Scientist: The target is a bacterial cytotoxin: MYKLKVPNDIAELIRNMHPYLKKKVRASLQTILSDPYSGKALKDELADLRSFRVGRFRVIYRISDQKLIEIVAIGPRENIYEETFRLLKRK

The starting antibody Fv is: VH: EVQLVESGAEVKKPGSSVKVSCKASGGTFSSHFFSWVRQAPGQGLEWMGRIYTGGGTTRYAQKFQGRVTITADESTSTAYMELSSLRSEDTAVYYCARNDEDTSFDLFFYWGQGTTVTVSS VL: QSALTQPASVSGSLGQSVTISCTGTSSDSSDDVIYSWYQQHPGKAPNLMIYDNDRASGVSNRFSGSKSGNTASLTISGLQAEDEADYYCSSHLIFEDPVFGGGTKLTVL

Predicted complex (target, then binder):
């Protein structure tokens, strides 16, 4: 089915999360793998990305044509969309 | 192509320490997971721990907690594993291994040639 | 400590196919757990063969990986003498440390 791709820096971020948040993030990744379009489609410069809610955090991801789910960013709701935009522009 | 070259074989006495090096070439050193995996004679592979070279955060298998120290030196592109209070059952081949950028799991894409450490009185 | 169960040994004749199993003890059969397979010849470092059911670069298409529930399988078709080696599986989850199976010695008859 779908495969998960997580950049090294994001994998490290996840590994250092508080255990309670880790459990919620894992459940969210499992949901995204089984139902990739369940996250909210983003608009404008972020139009090929989706956002999945994890409490006050967001998981930003992309669905590719090869059934690949790429995690682009994870972070607090307050800054994640601006941070994601900055990451995409610099790269 | 990524290559990992480890330091030479060591013969150690019980109670001493050993420090094995792993020099990486052929790619970017930073922001990778470098693991140490050992194999006692006739036995299987055993994960000892890892370092993330993006910030130096380490994680050790519970069995080795308190005896193993994993470090990295970006200026020389070298990872290190030090095992203290050596016992005869620490006699093994010690491998370093690195993950790949595109898969992000602690997968062992690249392996060093192994360093034989013999602990004997 | 969690464990991956592999048979201690398997054998097959030249030209035949063999399958090596790797079973986790976790209740976690989800798609976020991946398995990898390593071949090790005597005196040599392990070599990555399969990760997440894909072949590593340069690995013969005689090697294939699959997963069903908490069991991963490595299948080697058209057995050749050089396939005689030890084979290790490892399970990977972003949230946990990796785990190795105990290894399987493949004998080619």
């Amino acid at each position: 089915m779908y495969k998960l791709k997580v950049p090294n820096d994001i994998a490290e971020l996840i590994r250092n999360m508080h255990p309670y948040l880790k459990k919620k993030v894992r459940a969210s990744l499992q949901t995204i793998l089984s139902d990739p379009y369940s996250g909210k489609a983003l608009k404008d410069e972020l139009a090929d990305l989706r956002s999945f809610r994890v409490g006050r955090f967001r998981v930003i991801y992309r669905i590719s044509d090869q059934k690949l789910i790429e995690i682009v960013a994870i972070g607090p709701r307050e800054n994640i969309y601006e941070e994601t935009f900055r990451l995409l522009k610099r790269k | 192509e990524v290559q990992l070259v480890e330091s030479g074989a060591e013969v150690k006495k019980p109670g001493s320490s050993v420090k094995v090096s792993c020099k990486a070439s052929g790619g970017t050193f930073s922001s990778h997971f470098f693991s140490w995996v050992r194999q006692a004679p006739g036995q299987g592979l055993e994960w000892m721990g890892r370092i993330y070279t993006g910030g130096g955060t380490t994680r050790y298998a519970q069995k080795f907690q308190g005896r193993v120290t994993i470090t990295a030196d970006e200026s020389t592109s070298t990872a290190y594993m030090e095992l203290s209070s050596l016992r005869s059952e620490d006699t093994a081949v010690y491998y370093c291994a690195r993950n790949d950028e595109d898969t992000s799991f602690d997968l062992f894409f690249y392996w060093g040639q192994g360093t034989t450490v013999t602990v004997s009185s | 400590q969690s464990a991956l169960t592999q048979p201690a040994s398997v054998s097959g004749s030249l030209g035949q196919s063999v399958t090596i199993s790797c079973t986790g003890t976790s209740s976690d059969s989800s798609d976020d757990v991946i398995y990898s397979w390593y071949q090790q010849h005597p005196g040599k470092a392990p070599n990555l063969m399969i990760y997440d059911n894909d072949r590593a670069s340069g690995v013969s298409n005689r090697f294939s990986g699959s997963k069903s529930g908490n069991t991963a399988s490595l299948t080697i078709s058209g057995l050749q003498a050089e396939d005689e080696a030890d084979y290790y599986c490892s399970s990977h989850l972003i949230f946990e440390d990796p785990v190795f199976g105990g290894g399987t010695k493949l004998t080619v008859l």

Where do they meet?

Colleague: At a largely helical surface, with acidic D9 and E12, basic R15, K22 and R26, and nonpolar V6, A11, I14 and L29. Antibody residues carry VH or VL, numbered sequentially along each chain; all others are the target's. Structures and binding effects here are predicted, not measured in a laboratory.

Scientist: What do VH F33->M and VL D54->T do?

Colleague: That mutant scores below the start, which remains our baseline. In CDR-H1, the ring lies against N8, A11, E12 and R15, whereas methionine reaches only E12. VL T54 also gives up the salt bridge to K3. Either loss could matter.

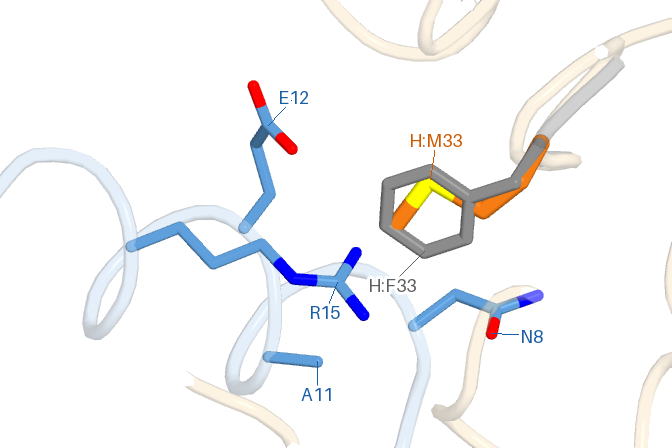
VH F33->M beside target N8, A11, E12 and R15, with the old side chain gray, the new orange and target residues blue. Dashes in these pictures mark polar contacts in a single prediction; the discussion ignores those that don't recur across predictions.

Scientist: And VL S30->P with VL D54->N?

Colleague: The pair is favored by the calculation and becomes the baseline. VL N54 replaces the K3 salt bridge with a hydrogen bond, while proline sheds only marginal contacts. VL F95 gains packing against V6, A11 and R15, which may explain the improvement, though neither mutation is isolated.

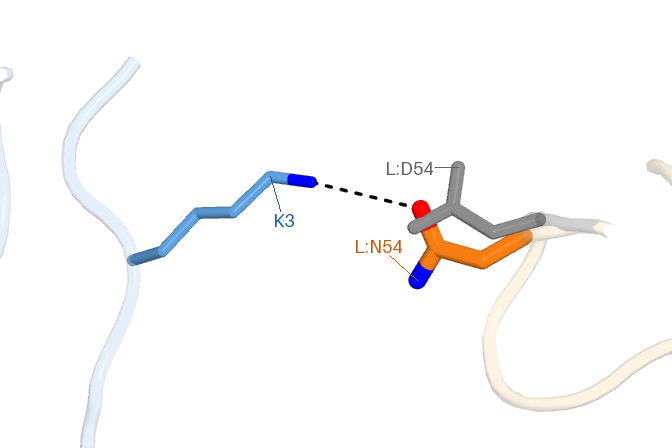
VL D54->N near target K3, with the old binder superimposed on the new pose.

Scientist: What about VH N99->T?

Colleague: It scores about level, so the baseline stays. This CDR-H3 position loses its hydrogen bond to N8, suggesting that bond is dispensable.

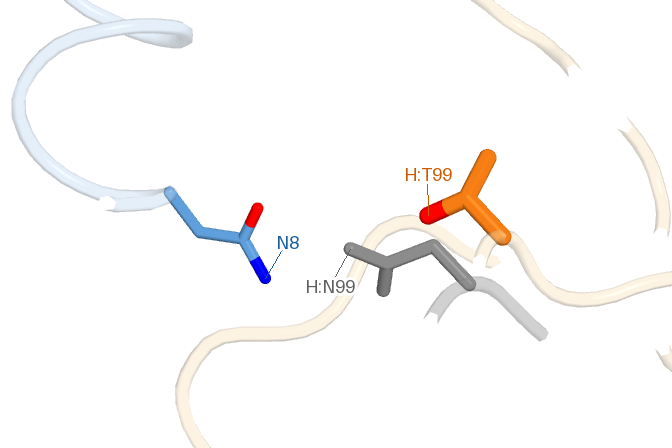
VH N99->T beside target N8.

Scientist: How does VH F33->D fare?

Colleague: Predicted affinity is higher, and the mutation is kept. Aspartate trades the ring's broad packing for a salt bridge with R15, and VH S31 gains a hydrogen bond to D9. These gains apparently outweigh sitting near the similarly charged E12.

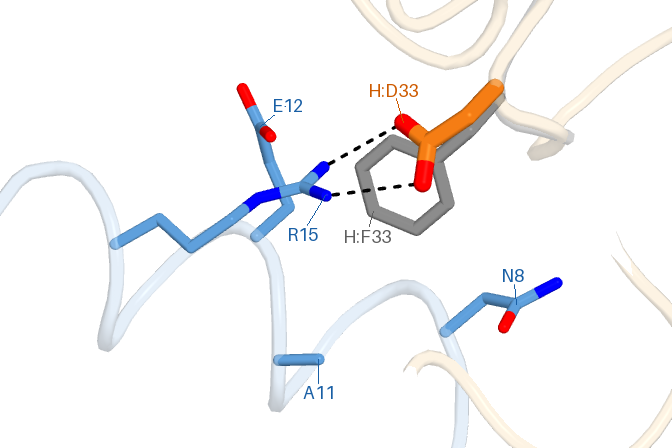
VH F33->D among target N8, A11, E12 and R15.

Scientist: And VL I94->A?

Colleague: It scores far below the baseline and is dropped. In the baseline, this CDR-L3 isoleucine rests against R26 and hydrogen-bonds to it through the backbone. With alanine, the antibody cannot be placed reliably. Perhaps the loop needs a bulky side chain for support.

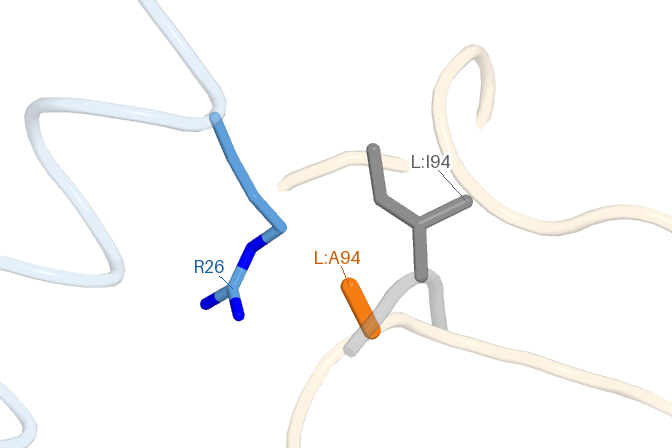
VL I94->A near target R26, with the mutant superimposed on the earlier pose.

Scientist: What happens with VL D31->S and VL D32->R?

Colleague: They are strongly disfavored by the calculation and left behind. VL D32 in CDR-L1 contacts R26 and hydrogen-bonds to Q30; arginine merely grazes Q30, as VL position 31 does either way. Positive charge near R26 is a plausible cause.

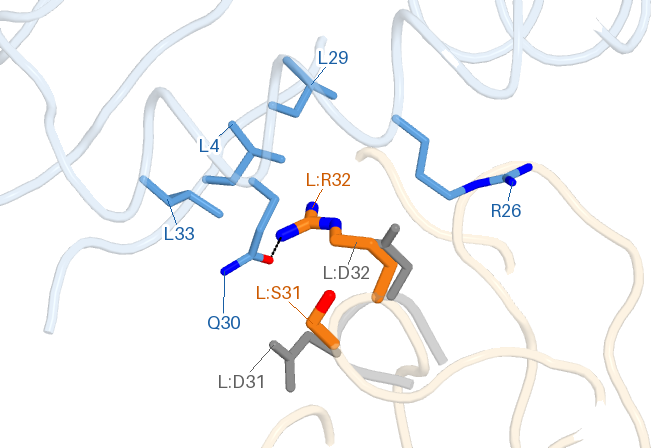
VL D31->S and VL D32->R with target L4, R26, L29, Q30 and L33.

Scientist: How about VL H92->F with VL E96->D?

Colleague: The prediction is essentially unchanged, and neither is adopted. VL position 92 makes no lasting contact in either form. At VL position 96, the shorter acid preserves the salt bridges to K22 and R26, so charge seems more important than length.

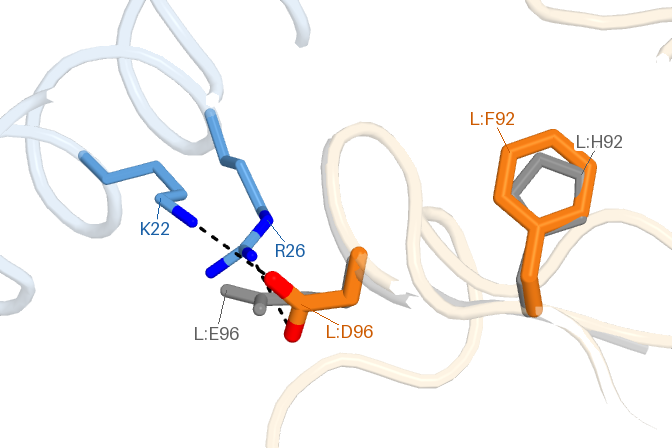
VL H92->F and VL E96->D with target K22 and R26.

Scientist: And VH T57->R, VH S104->M and VL E96->Y together?

Colleague: Predicted affinity is much lower, so the baseline stands. The mutations remove the threonine bonded to E12, a serine skimming V6 and A11, and the acid paired with K22 and R26. Losing those polar partners could hurt, but no dependable pose emerges to show what their replacements do.

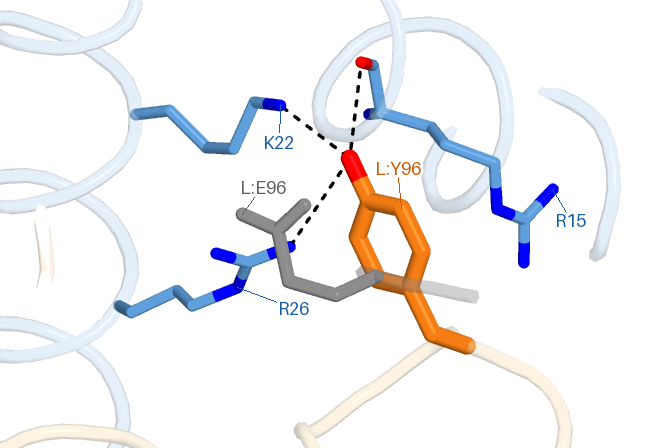
VL E96->Y with target R15, K22 and R26.

Scientist: What of VH S31->R, VH D100->S and VL D32->L?

Colleague: This mutant scores above the baseline and replaces it. VH R31 turns a hydrogen bond with D9 into a salt bridge with added packing, and both VH positions keep their backbone bonds to N8. VL L32 loses the hydrogen bond to Q30 but still lies against Q30 and R26. The new charge pair is an attractive explanation, although the contributions cannot be separated.

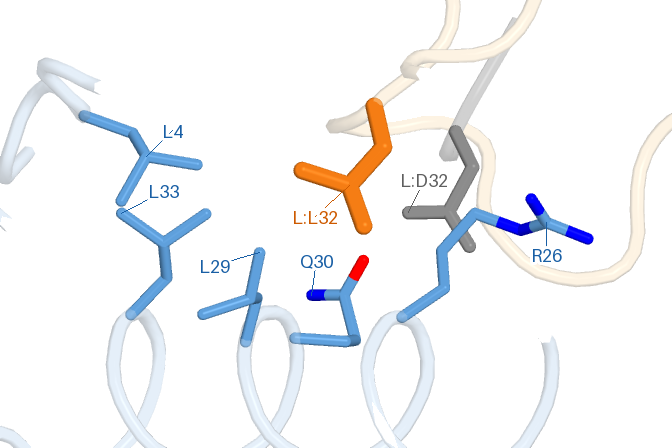
VL D32->L with target L4, R26, L29, Q30 and L33.

Scientist: What does VH D102->G do?

Colleague: It is computed to be neutral and is not retained. Aspartate only brushes K5, and glycine only brushes V6, P7 and N8, so little seems at stake.

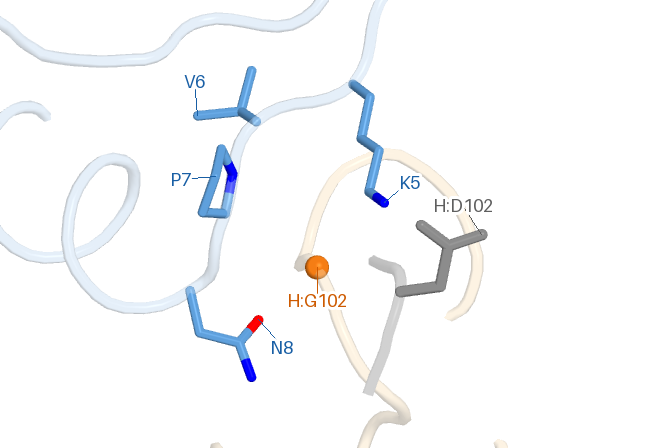
VH D102->G near target K5, V6, P7 and N8.

Scientist: And VH T57->I with VL S29->D?

Colleague: The combination is computed to be unfavorable and is discarded. In CDR-H2, isoleucine touches N16 but lacks the hydroxyl that bonds to E12. VL D29 gains a salt bridge to R26, which serine hardly reaches, while VL I94 loses packing on R26 and VH R31 on D9. The new bridge apparently cannot repay those losses.

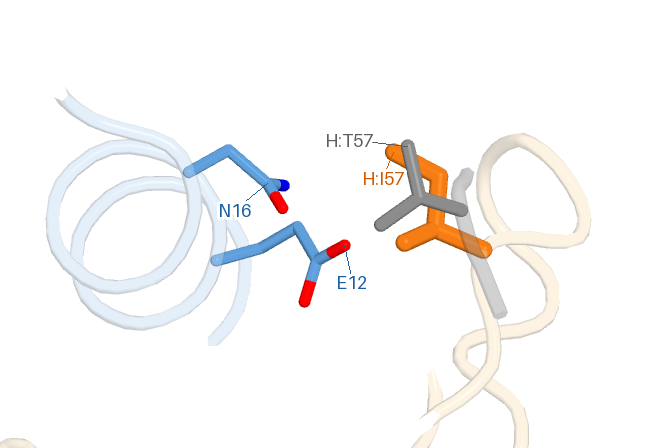
VH T57->I with target E12 and N16.

Scientist: How does VH S104->G compare?

Colleague: It scores about even, leaving the baseline in place. Serine touches V6 and hydrogen-bonds to its backbone. Glycine bonds there through its own backbone, which may make the side chain unnecessary.

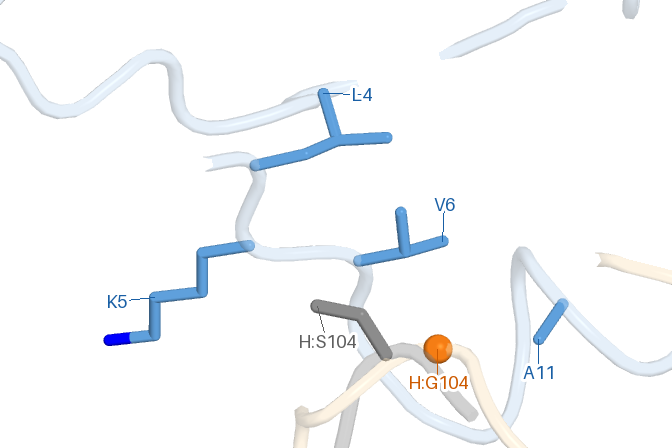
VH S104->G near target L4, K5, V6 and A11.

Scientist: What about VH E101->T and VL I94->Y?

Colleague: Predicted affinity is similar, and neither carries forward. VH position 101 stays at the fringe of N8. Tyrosine keeps the backbone bond to R26 and shifts its packing to L4, consistent with another large residue serving here.

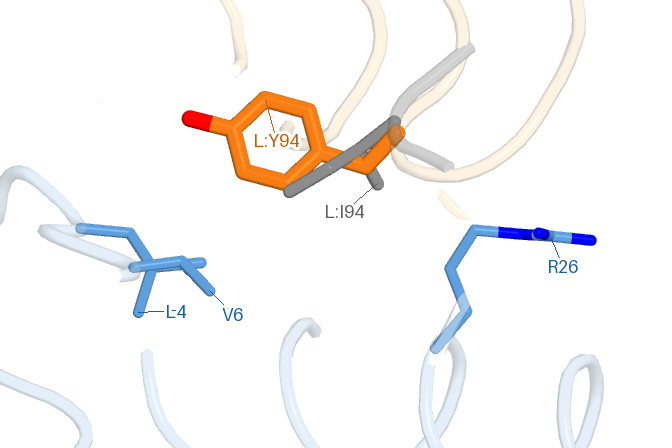
VL I94->Y with target L4, V6 and R26.

Scientist: And VH S100->N, VL I94->L and VL E96->D?

Colleague: The calculation shows no real preference, so the baseline holds. VH N100 loses the backbone bond to N8. Leucine loses packing against R26 but retains the backbone bond, and aspartate still bridges K22 and R26. Those preserved interactions may suffice.

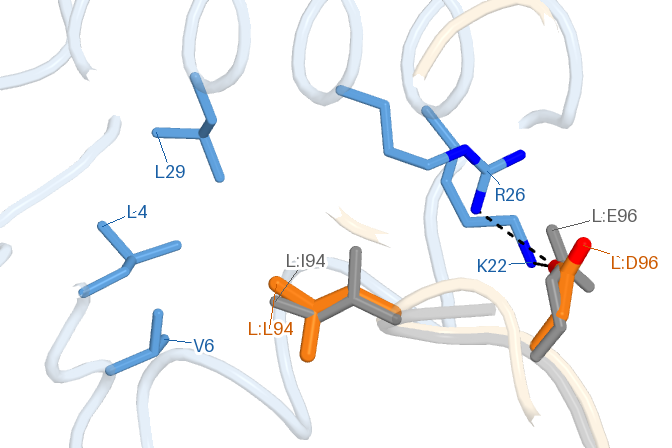
VL I94->L and VL E96->D with target L4, V6, K22, R26 and L29.

Scientist: What follows from VH D33->Q with VH R50->D?

Colleague: The mutant scores below the baseline and is set aside. Glutamine reduces the R15 salt bridge to a hydrogen bond. VH R50 leans on R15 despite their shared charge, yet aspartate there finds no stable partner. Opposite charge probably helps only where it can reach.

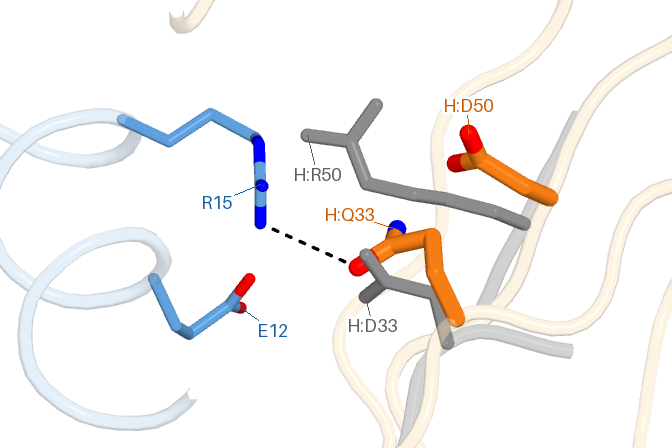
VH D33->Q and VH R50->D with target E12 and R15.

Scientist: And VL I94->T with VL F95->Y?

Colleague: They are computed to be highly unfavorable and are not kept. Threonine touches V6 but lets go of R26. Tyrosine retains A11, I14, R15 and K22, losing V6, L29 and the backbone bond to K22. Its hydroxyl may suit this nonpolar patch poorly, or threonine may be too small.

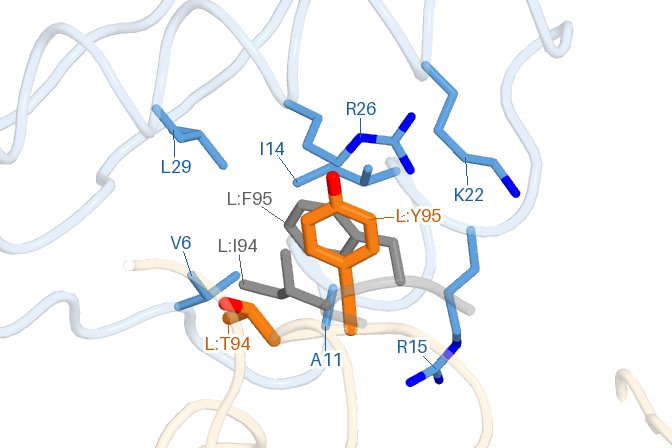
VL I94->T and VL F95->Y with target V6, A11, I14, R15, K22, R26 and L29.

Scientist: Which design comes out best?

Colleague: The one carrying VH S31->R, VH F33->D, VH D100->S, VL S30->P, VL D32->L and VL D54->N. It scores far above the start, with a confidently predicted interface: VH: EVQLVESGAEVKKPGSSVKVSCKASGGTFSRHDFSWVRQAPGQGLEWMGRIYTGGGTTRYAQKFQGRVTITADESTSTAYMELSSLRSEDTAVYYCARNSEDTSFDLFFYWGQGTTVTVSS VL: QSALTQPASVSGSLGQSVTISCTGTSSDSPDLVIYSWYQQHPGKAPNLMIYDNNRASGVSNRFSGSKSGNTASLTISGLQAEDEADYYCSSHLIFEDPVFGGGTKLTVL

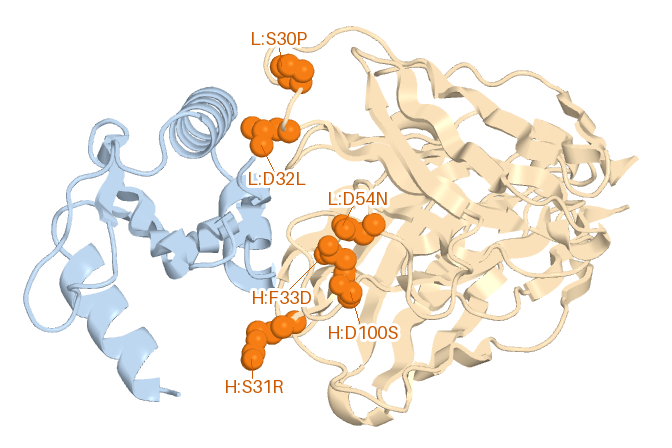
The whole final complex, with the target pale blue, the binder pale orange and side chains differing from the start as orange spheres.

Scientist: So what does this target want from a binder?

Colleague: The predictions favor well-placed complementary charges: most clearly VH D33 facing R15 and, on evidence from combined mutations, VH R31 facing D9 and an acid at VL position 96 facing K22 and R26. They also favor keeping VL F95 on the nonpolar patch, a bulky residue at VL position 94, and VH T57 bonded to E12. VH Y52, never varied, contacts N8, D9 and E12. They argue against shrinking VL I94 and, less certainly, against arginine at VL position 32, a hydroxyl on VL F95, or replacing VH T57 with something larger.